A protein surface that mixes positive charge with exposed hydrophobic groups poses a double problem: a binder must cover the nonpolar parts without burying charges that have no partner. The target here, a bacterial DUF2188 domain-containing protein, has such a site, with lysines and arginines lying among aliphatic and aromatic side chains on a helix and the neighbouring strands.

Target sequence: MEDKMPYKEYHLTINKQGCKVKKANAQKAVKVFSTKYSALQYARKLAKNQKAELVIHSSDGKIQDKRSFGNDPCPPKDKR

The starting design is a 77-residue minibinder that faces this site with its second and third helices.

Starting sequence: SLSVREQAEIFFSAFVAAGGSEDAFIRLHFDIFDLFERNGISERVSERFFRSIEAASAGERDAIFDDFLRRVDRALQ

Co-folded model of the target and the binder:
Amino acid sequence: MEDKMPYKEYHLTINKQGCKVKKANAQKAVKVFSTKYSALQYARKLAKNQKAELVIHSSDGKIQDKRSFGNDPCPPKDKR
Amino acid sequence: SLSVREQAEIFFSAFVAAGGSEDAFIRLHFDIFDLFERNGISERVSERFFRSIEAASAGERDAIFDDFLRRVDRALQ
């Protein structure tokens, strides 16, 4: 039984006042963006680099999207 | 199987069919990013497209996408 890696989760909140990327256990935003594109690009790269979950909260407030970057078992990794 | 252009067309068509909604924009972003990563295309190629499409009206979307496809074709050369 392998050791369980700590669950890592980032939250992207899309808001008219700005888009925020925040680590789940942190009170401070990691970074704030003025456009959806910039926030999505940053959040995706961060979550992928950290092998984390990314939870997206759209401006409608009711739709959450959750994307996993750490548990994609793509075994045919003959190249990077 | 499907070319890069054909896959991008499918993703964009879904975005348009969804009325260019915020959720559709988010889906389009990830679909295009994954497509580019699979094919070794720099994310810089899509930056103008996403910034333009985010600000665009429905009537402007086709022209913005056509410009994007030309840039993708150039990046694949």
């Amino acid at each position: 039984m392998e050791d369980k890696m700590p669950y890592k989760e980032y939250h992207l909140t899309i808001n008219k006042q700005g888009c925020k990327v925040k680590k789940a256990n942190a009170q401070k935003a990691v970074k704030v963006f003025s456009t959806k594109y910039s926030a999505l690009q940053y959040a995706r790269k961060l979550a992928k680099n950290q092998k984390a979950e990314l939870v997206i909260h759209s401006s409608d407030g009711k739709i959450q999207d959750k994307r996993s970057f750490g548990n994609d078992p793509c075994p045919p990794k003959d190249k990077r | 199987s499907l070319s890069v252009r054909e896959q991008a067309e499918i993703f964009f068509s879904a975005f348009v069919a969804a009325g260019g909604s915020e959720d559709a924009f988010i889906r389009l972003h990830f679909d295009i990013f994954d497509l580019f990563e699979r094919n070794g295309i720099s994310e810089r190629v899509s930056e103008r497209f996403f910034r333009s499409i985010e600000a665009a009206s429905a009537g402007e979307r086709d022209a913005i996408f056509d410009d994007f496809l030309r840039r993708v074709d150039r990046a694949l050369q």

All structures, and all judgements of whether a change helps, harms or preserves binding, are computed rather than measured. Each round changes the best design so far and is compared with it.

## Round 1: E37Y/E43T

With E37Y/E43T, the binder is far less likely to bind, by the model. Its E37 (helix 2) and E43 (helix 3) form salt bridges with target K48 and K45. Neutral replacements cannot, which may explain why the variant has no reliable placement.

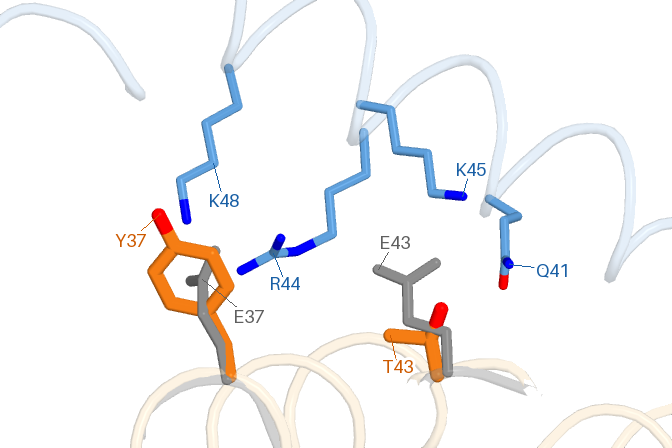
E37Y/E43T laid onto the earlier pose near target K45 and K48, with old side chains gray, new ones orange and target residues blue. The close-ups each come from a single predicted structure, whose polar contacts are dashed; the text follows the consensus of the predictions, so the two can differ.

## Round 2: E54Q

The model rates E54Q far less likely to bind. Binder E54, on helix 3, lies against target T35 and K36, pairs with the K36 charge and accepts backbone hydrogen bonds from K36 and Y37. Glutamine has a similar shape yet yields no convincing complex, suggesting that the charge matters.

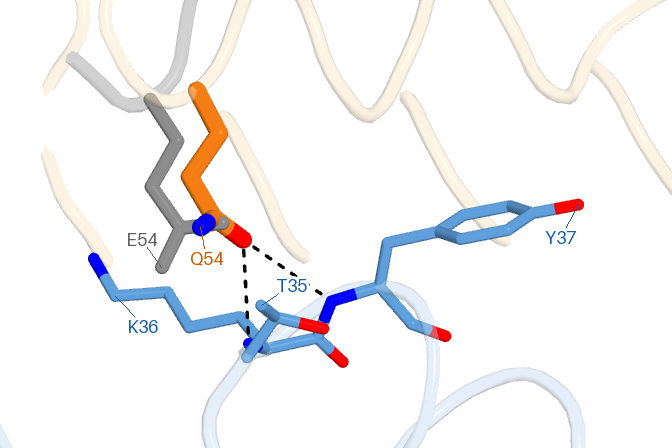
E54Q beside target T35, K36 and Y37.

## Round 3: R27E/F50Q

R27E/F50Q makes predicted binding much less likely. Binder R27 (helix 2) has no steady partner, whereas F50 (helix 3) rests against target Y37. Losing that aromatic packing is a plausible cause, but the changes come together and the new pose is uncertain.

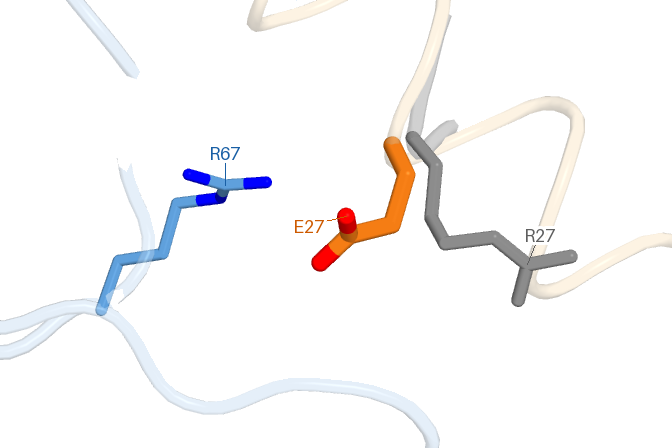
R27E near target R67.

## Round 4: E47S

E47S leaves the modelled likelihood of binding about the same. Serine on helix 3 touches target Y37 as glutamate does, and the hydrogen bond from binder R51 to target S38 disappears at no apparent cost. The starting design stays.

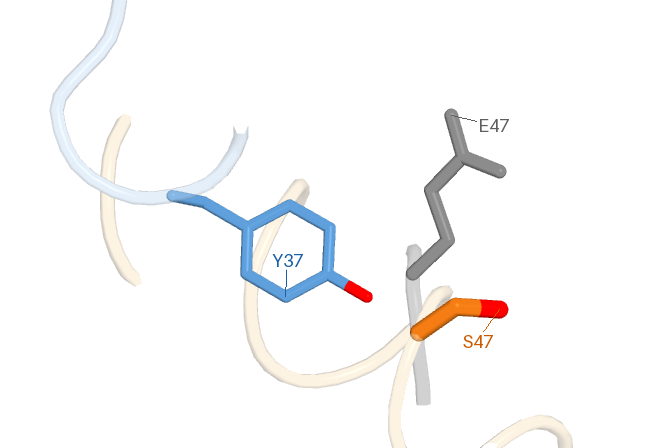
E47S beside target Y37.

## Round 5: F50D/R51K

The F50D/R51K variant is less likely to bind, by the model. D50 still meets target Y37, but K51 loses the arginine's contacts with Y37 and S38. Binder F25 also leaves Y37, and E54 loses its backbone hydrogen bonds. A small carboxylate probably covers the tyrosine poorly, though either change could contribute.

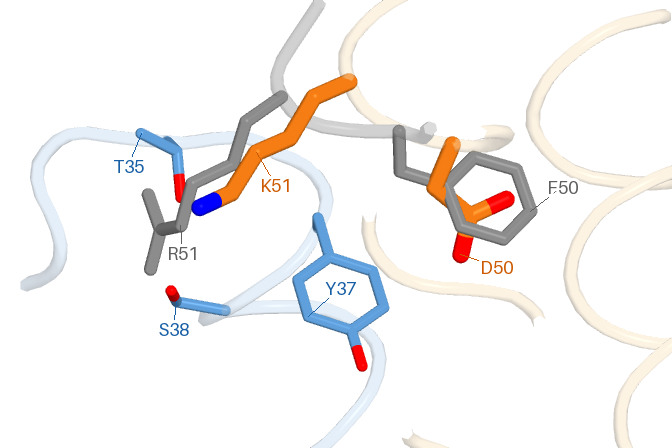
F50D/R51K with target T35, Y37 and S38.

## Round 6: F30V/E54D

For F30V/E54D, binding is predicted to be far less likely. Binder F30, on helix 2, fits against target L40, R44, I56 and R67. Valine may underfill that space, and aspartate may fall short of glutamate's partners. No dependable pose emerges to distinguish these explanations.

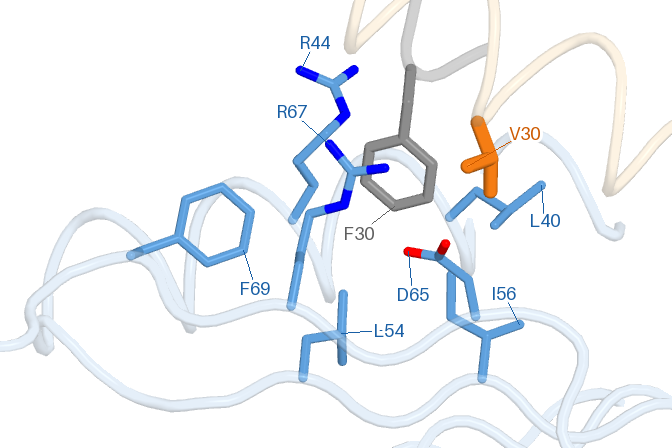
F30V among target L40, R44, I56 and R67.

## Round 7: D23R

D23R is about as likely to bind as the start, by the model, and is not kept. This helix 2 position trades packing against target I63 for a hydrogen bond to the Q64 backbone, so it seems to tolerate either charge.

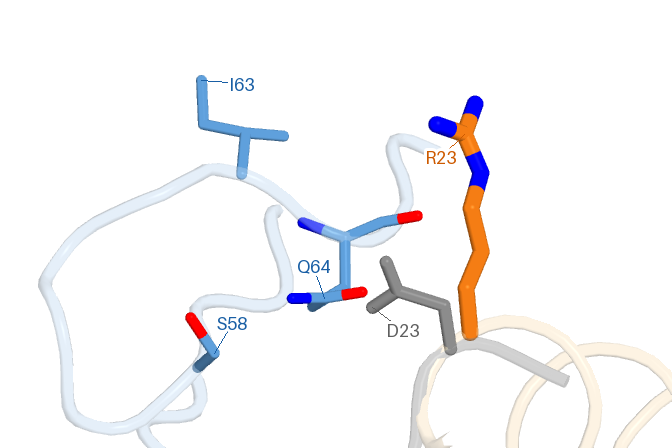
D23R near target S58, I63 and Q64.

## Round 8: E47G/E54R

The model finds E47G/E54R much less likely to bind and cannot place it with confidence. Glycine removes the side chain touching target Y37 and may loosen helix 3, while arginine brings positive charge toward target K36.

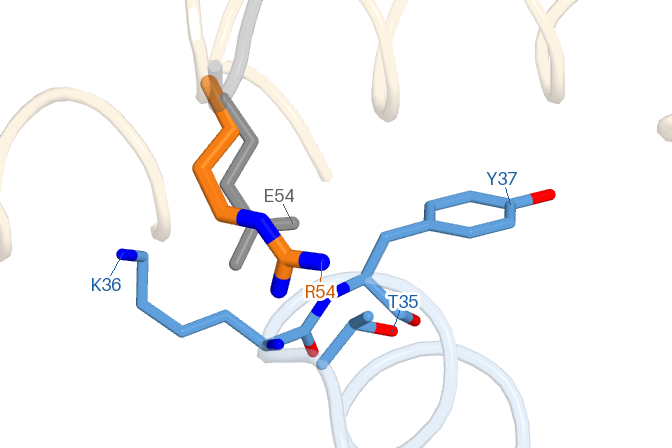
E54R laid onto the earlier pose beside target T35, K36 and Y37.

## Round 9: D34N/E47W

D34N/E47W makes little difference to the computed likelihood of binding and is set aside. On helix 2, previously unengaged position 34 now grazes target R67, while W47 covers target Y37 and Q41. Losses may offset these gains, including binder H29's contact with Y37 and E54's salt bridge to target K36.

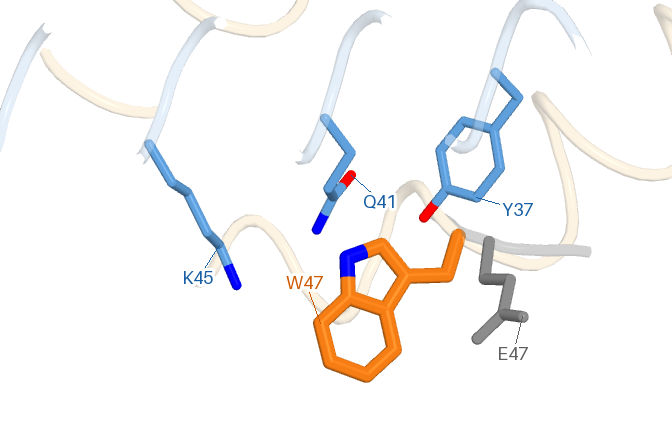
E47W with target Y37, Q41 and K45.

## Round 10: D34E/E37Y

After D34E/E37Y, the design is predicted to be less likely to bind. Binder E34 gains a salt bridge to target R67, while the new tyrosine lies against target K48 and P73, replacing the ion pair with K48. The pose shifts and binder E54 loses its salt bridge, so the new pairing apparently fails to compensate.

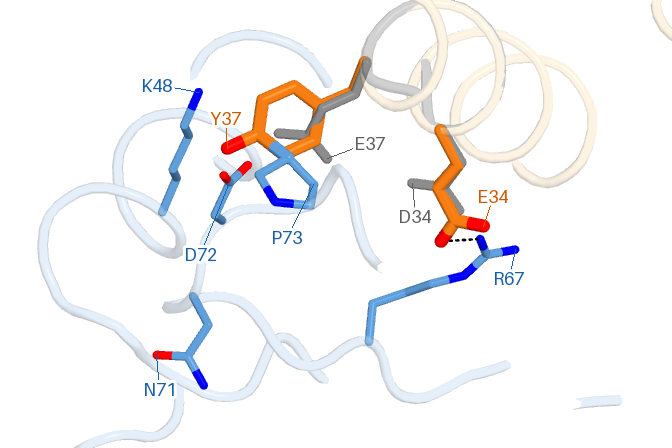
D34E/E37Y near target K48, R67 and P73, with the old binder laid onto the new pose.

## Round 11: H29Q/S46V

H29Q/S46V is less likely to bind, by the model. Q29 (helix 2) retains packing with target Y37 and L40 and adds a hydrogen bond to the Y37 backbone; V46 (helix 3) newly brushes Y37. However, binder R51 leaves Y37 and E54 loses its salt bridge, which may outweigh the additions.

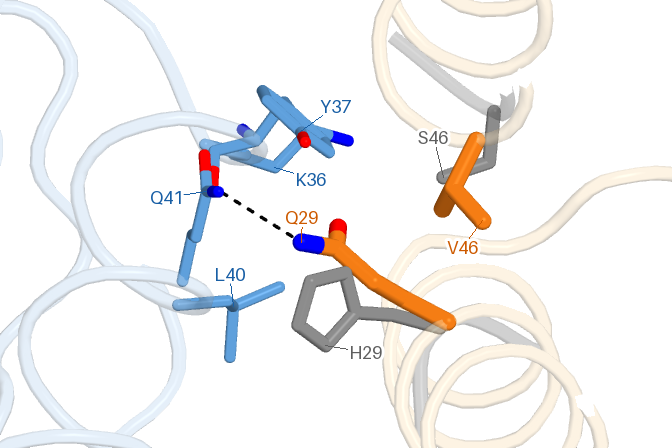
H29Q/S46V around target Y37 and L40.

## Round 12: E54R

E54R alone makes binding far less likely in the model. Arginine cannot accept the backbone hydrogen bonds and probably repels target K36. No clear pose remains, so this change is sufficient for a loss like that in round 8.

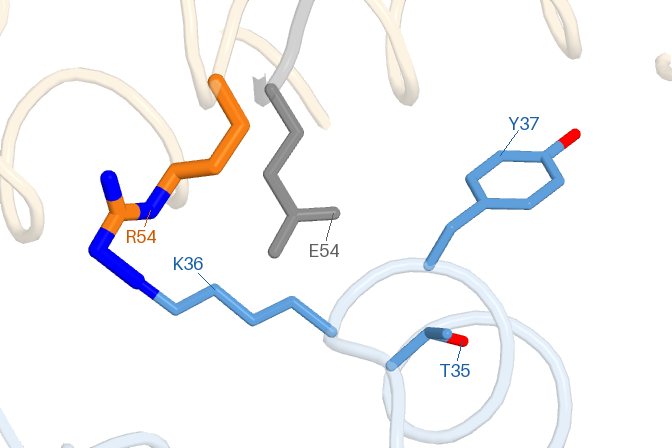
E54R beside target T35, K36 and Y37.

## Round 13: E54L

With E54L, predicted binding is far less likely, and the binder's placement is unresolved. Leucine offers packing but none of glutamate's polar bonds to target K36 and Y37. Together with glutamine and arginine, it points to a need for a carboxylate here.

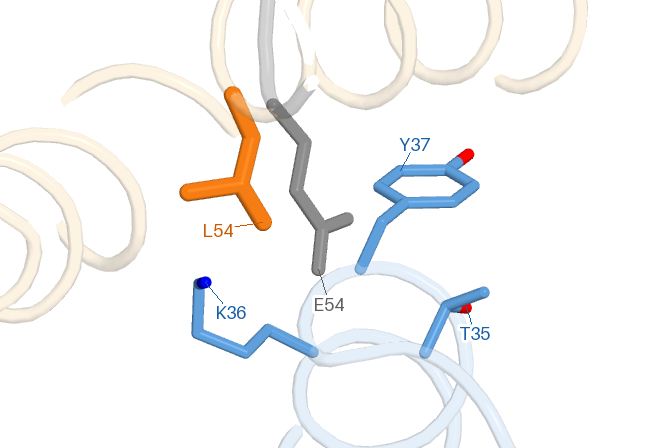
E54L laid onto the earlier pose near target T35, K36 and Y37.

## Round 14: F33V

F33V is more likely to bind, by the model, and becomes the best design so far. Valine on helix 2 keeps phenylalanine's contact with target R44, while binder E22 gains contact with target I14 and R51 loses its bond to target S38. The smaller side chain may let the helix settle better, though the contacts give no clear explanation.

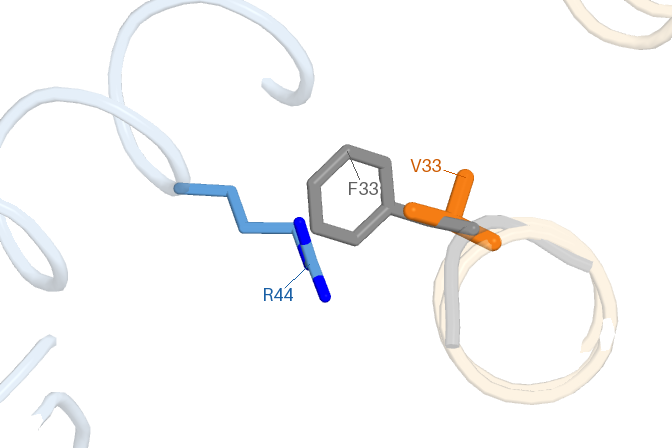
F33V against target R44.

## Round 15: D23R/F25Y

Adding D23R/F25Y makes predicted binding more likely, and both changes carry forward. Position 23 only skims target Q64, before and after. Y25, on helix 2, keeps contact with target K36 and L40 but leaves Y37. Binder E22 takes over the K36 salt bridge from E54, and I26 and V33 reach target D65 and Q41, respectively. This rearrangement may explain the gain, which cannot be assigned to either change alone.

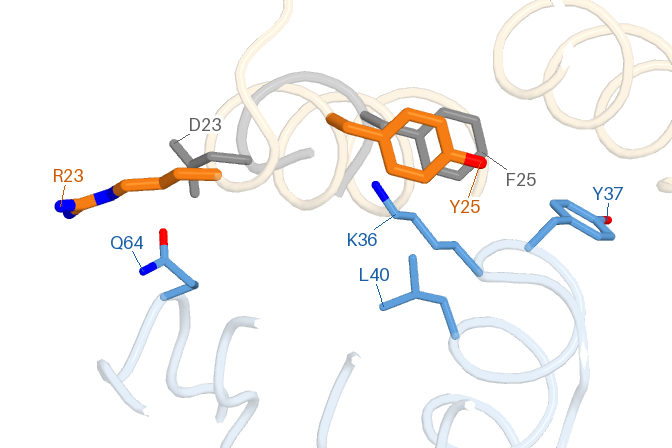
D23R/F25Y with target K36, Y37, L40 and Q64.

## Round 16: I26T

The model judges I26T less likely to bind, so isoleucine stays. From helix 2, I26 spans target I14, I56, Q64 and D65. Threonine keeps only I56 and a hydrogen bond to Q64, while binder E22 loses its salt bridge. A polar bond seems a poor exchange for broad nonpolar packing.

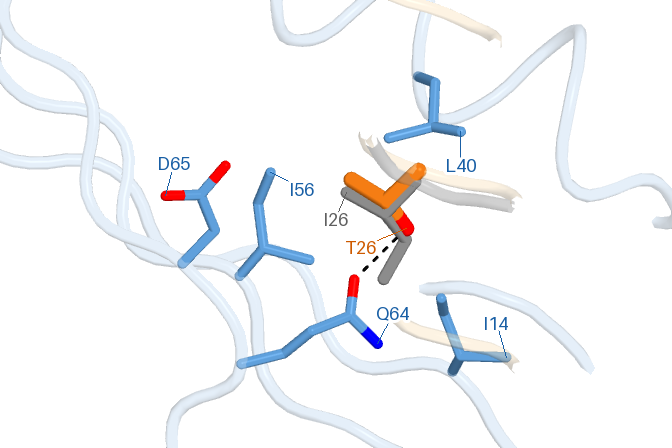
I26T among target I14, I56, Q64 and D65.

## Round 17: R23E/E47M

With R23E/E47M, the binder is more likely to bind, by the model, and both changes are kept. E23 sits more fully against target Q64, and M47 maintains contact with target Y37. Glutamate may suit the positive surface, and methionine the aromatic ring, but their effects are not separated.

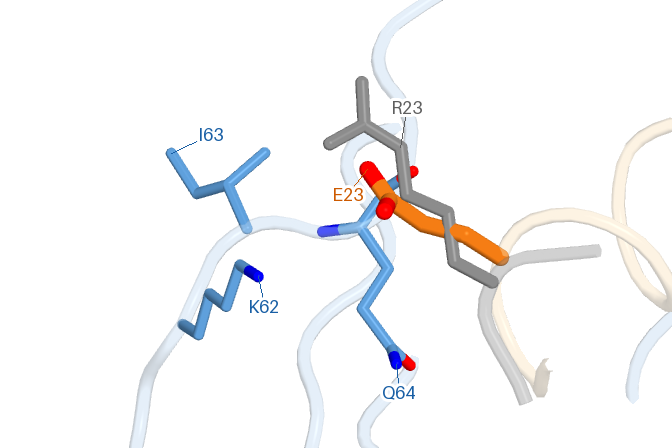
R23E near target K62, I63 and Q64.

## What the target wants

The best design overall carries D23E/F25Y/F33V/E47M. By the model, it is far more likely to bind than the start, and its interface is predicted with confidence.

Final sequence: SLSVREQAEIFFSAFVAAGGSEEAYIRLHFDIVDLFERNGISERVSMRFFRSIEAASAGERDAIFDDFLRRVDRALQ

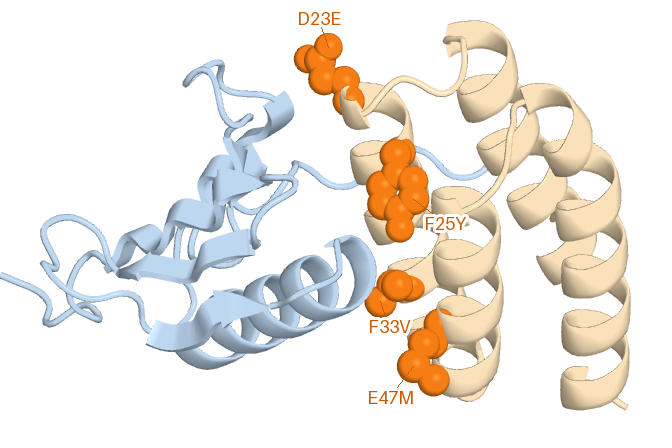
The final complex, with the target pale blue, the binder pale orange and side chains that differ from the start as orange spheres.

The predictions favor a hydrophobic centre with an acidic rim. At the centre, binder I26 and F30 cover the target patch formed by I14, L40, L54 and I56, with Y25 alongside. Binder H29, M47 and F50 surround target Y37, and compact valine is preferred to phenylalanine at binder position 33.

On the rim, binder E22 pairs with target K36, D34 with R44, E37 with R44 and K48, and E43 with K45. The clearest preference is for glutamate at binder position 54, which still hydrogen-bonds to the target backbone after its salt bridge is gone. Binder positions 23 and 47 tolerate varied side chains.

The predictions argue against replacing E54 or making I26 polar and, less certainly because those changes come in pairs, against removing the rings at 30 and 50 or the acids at 37 and 43.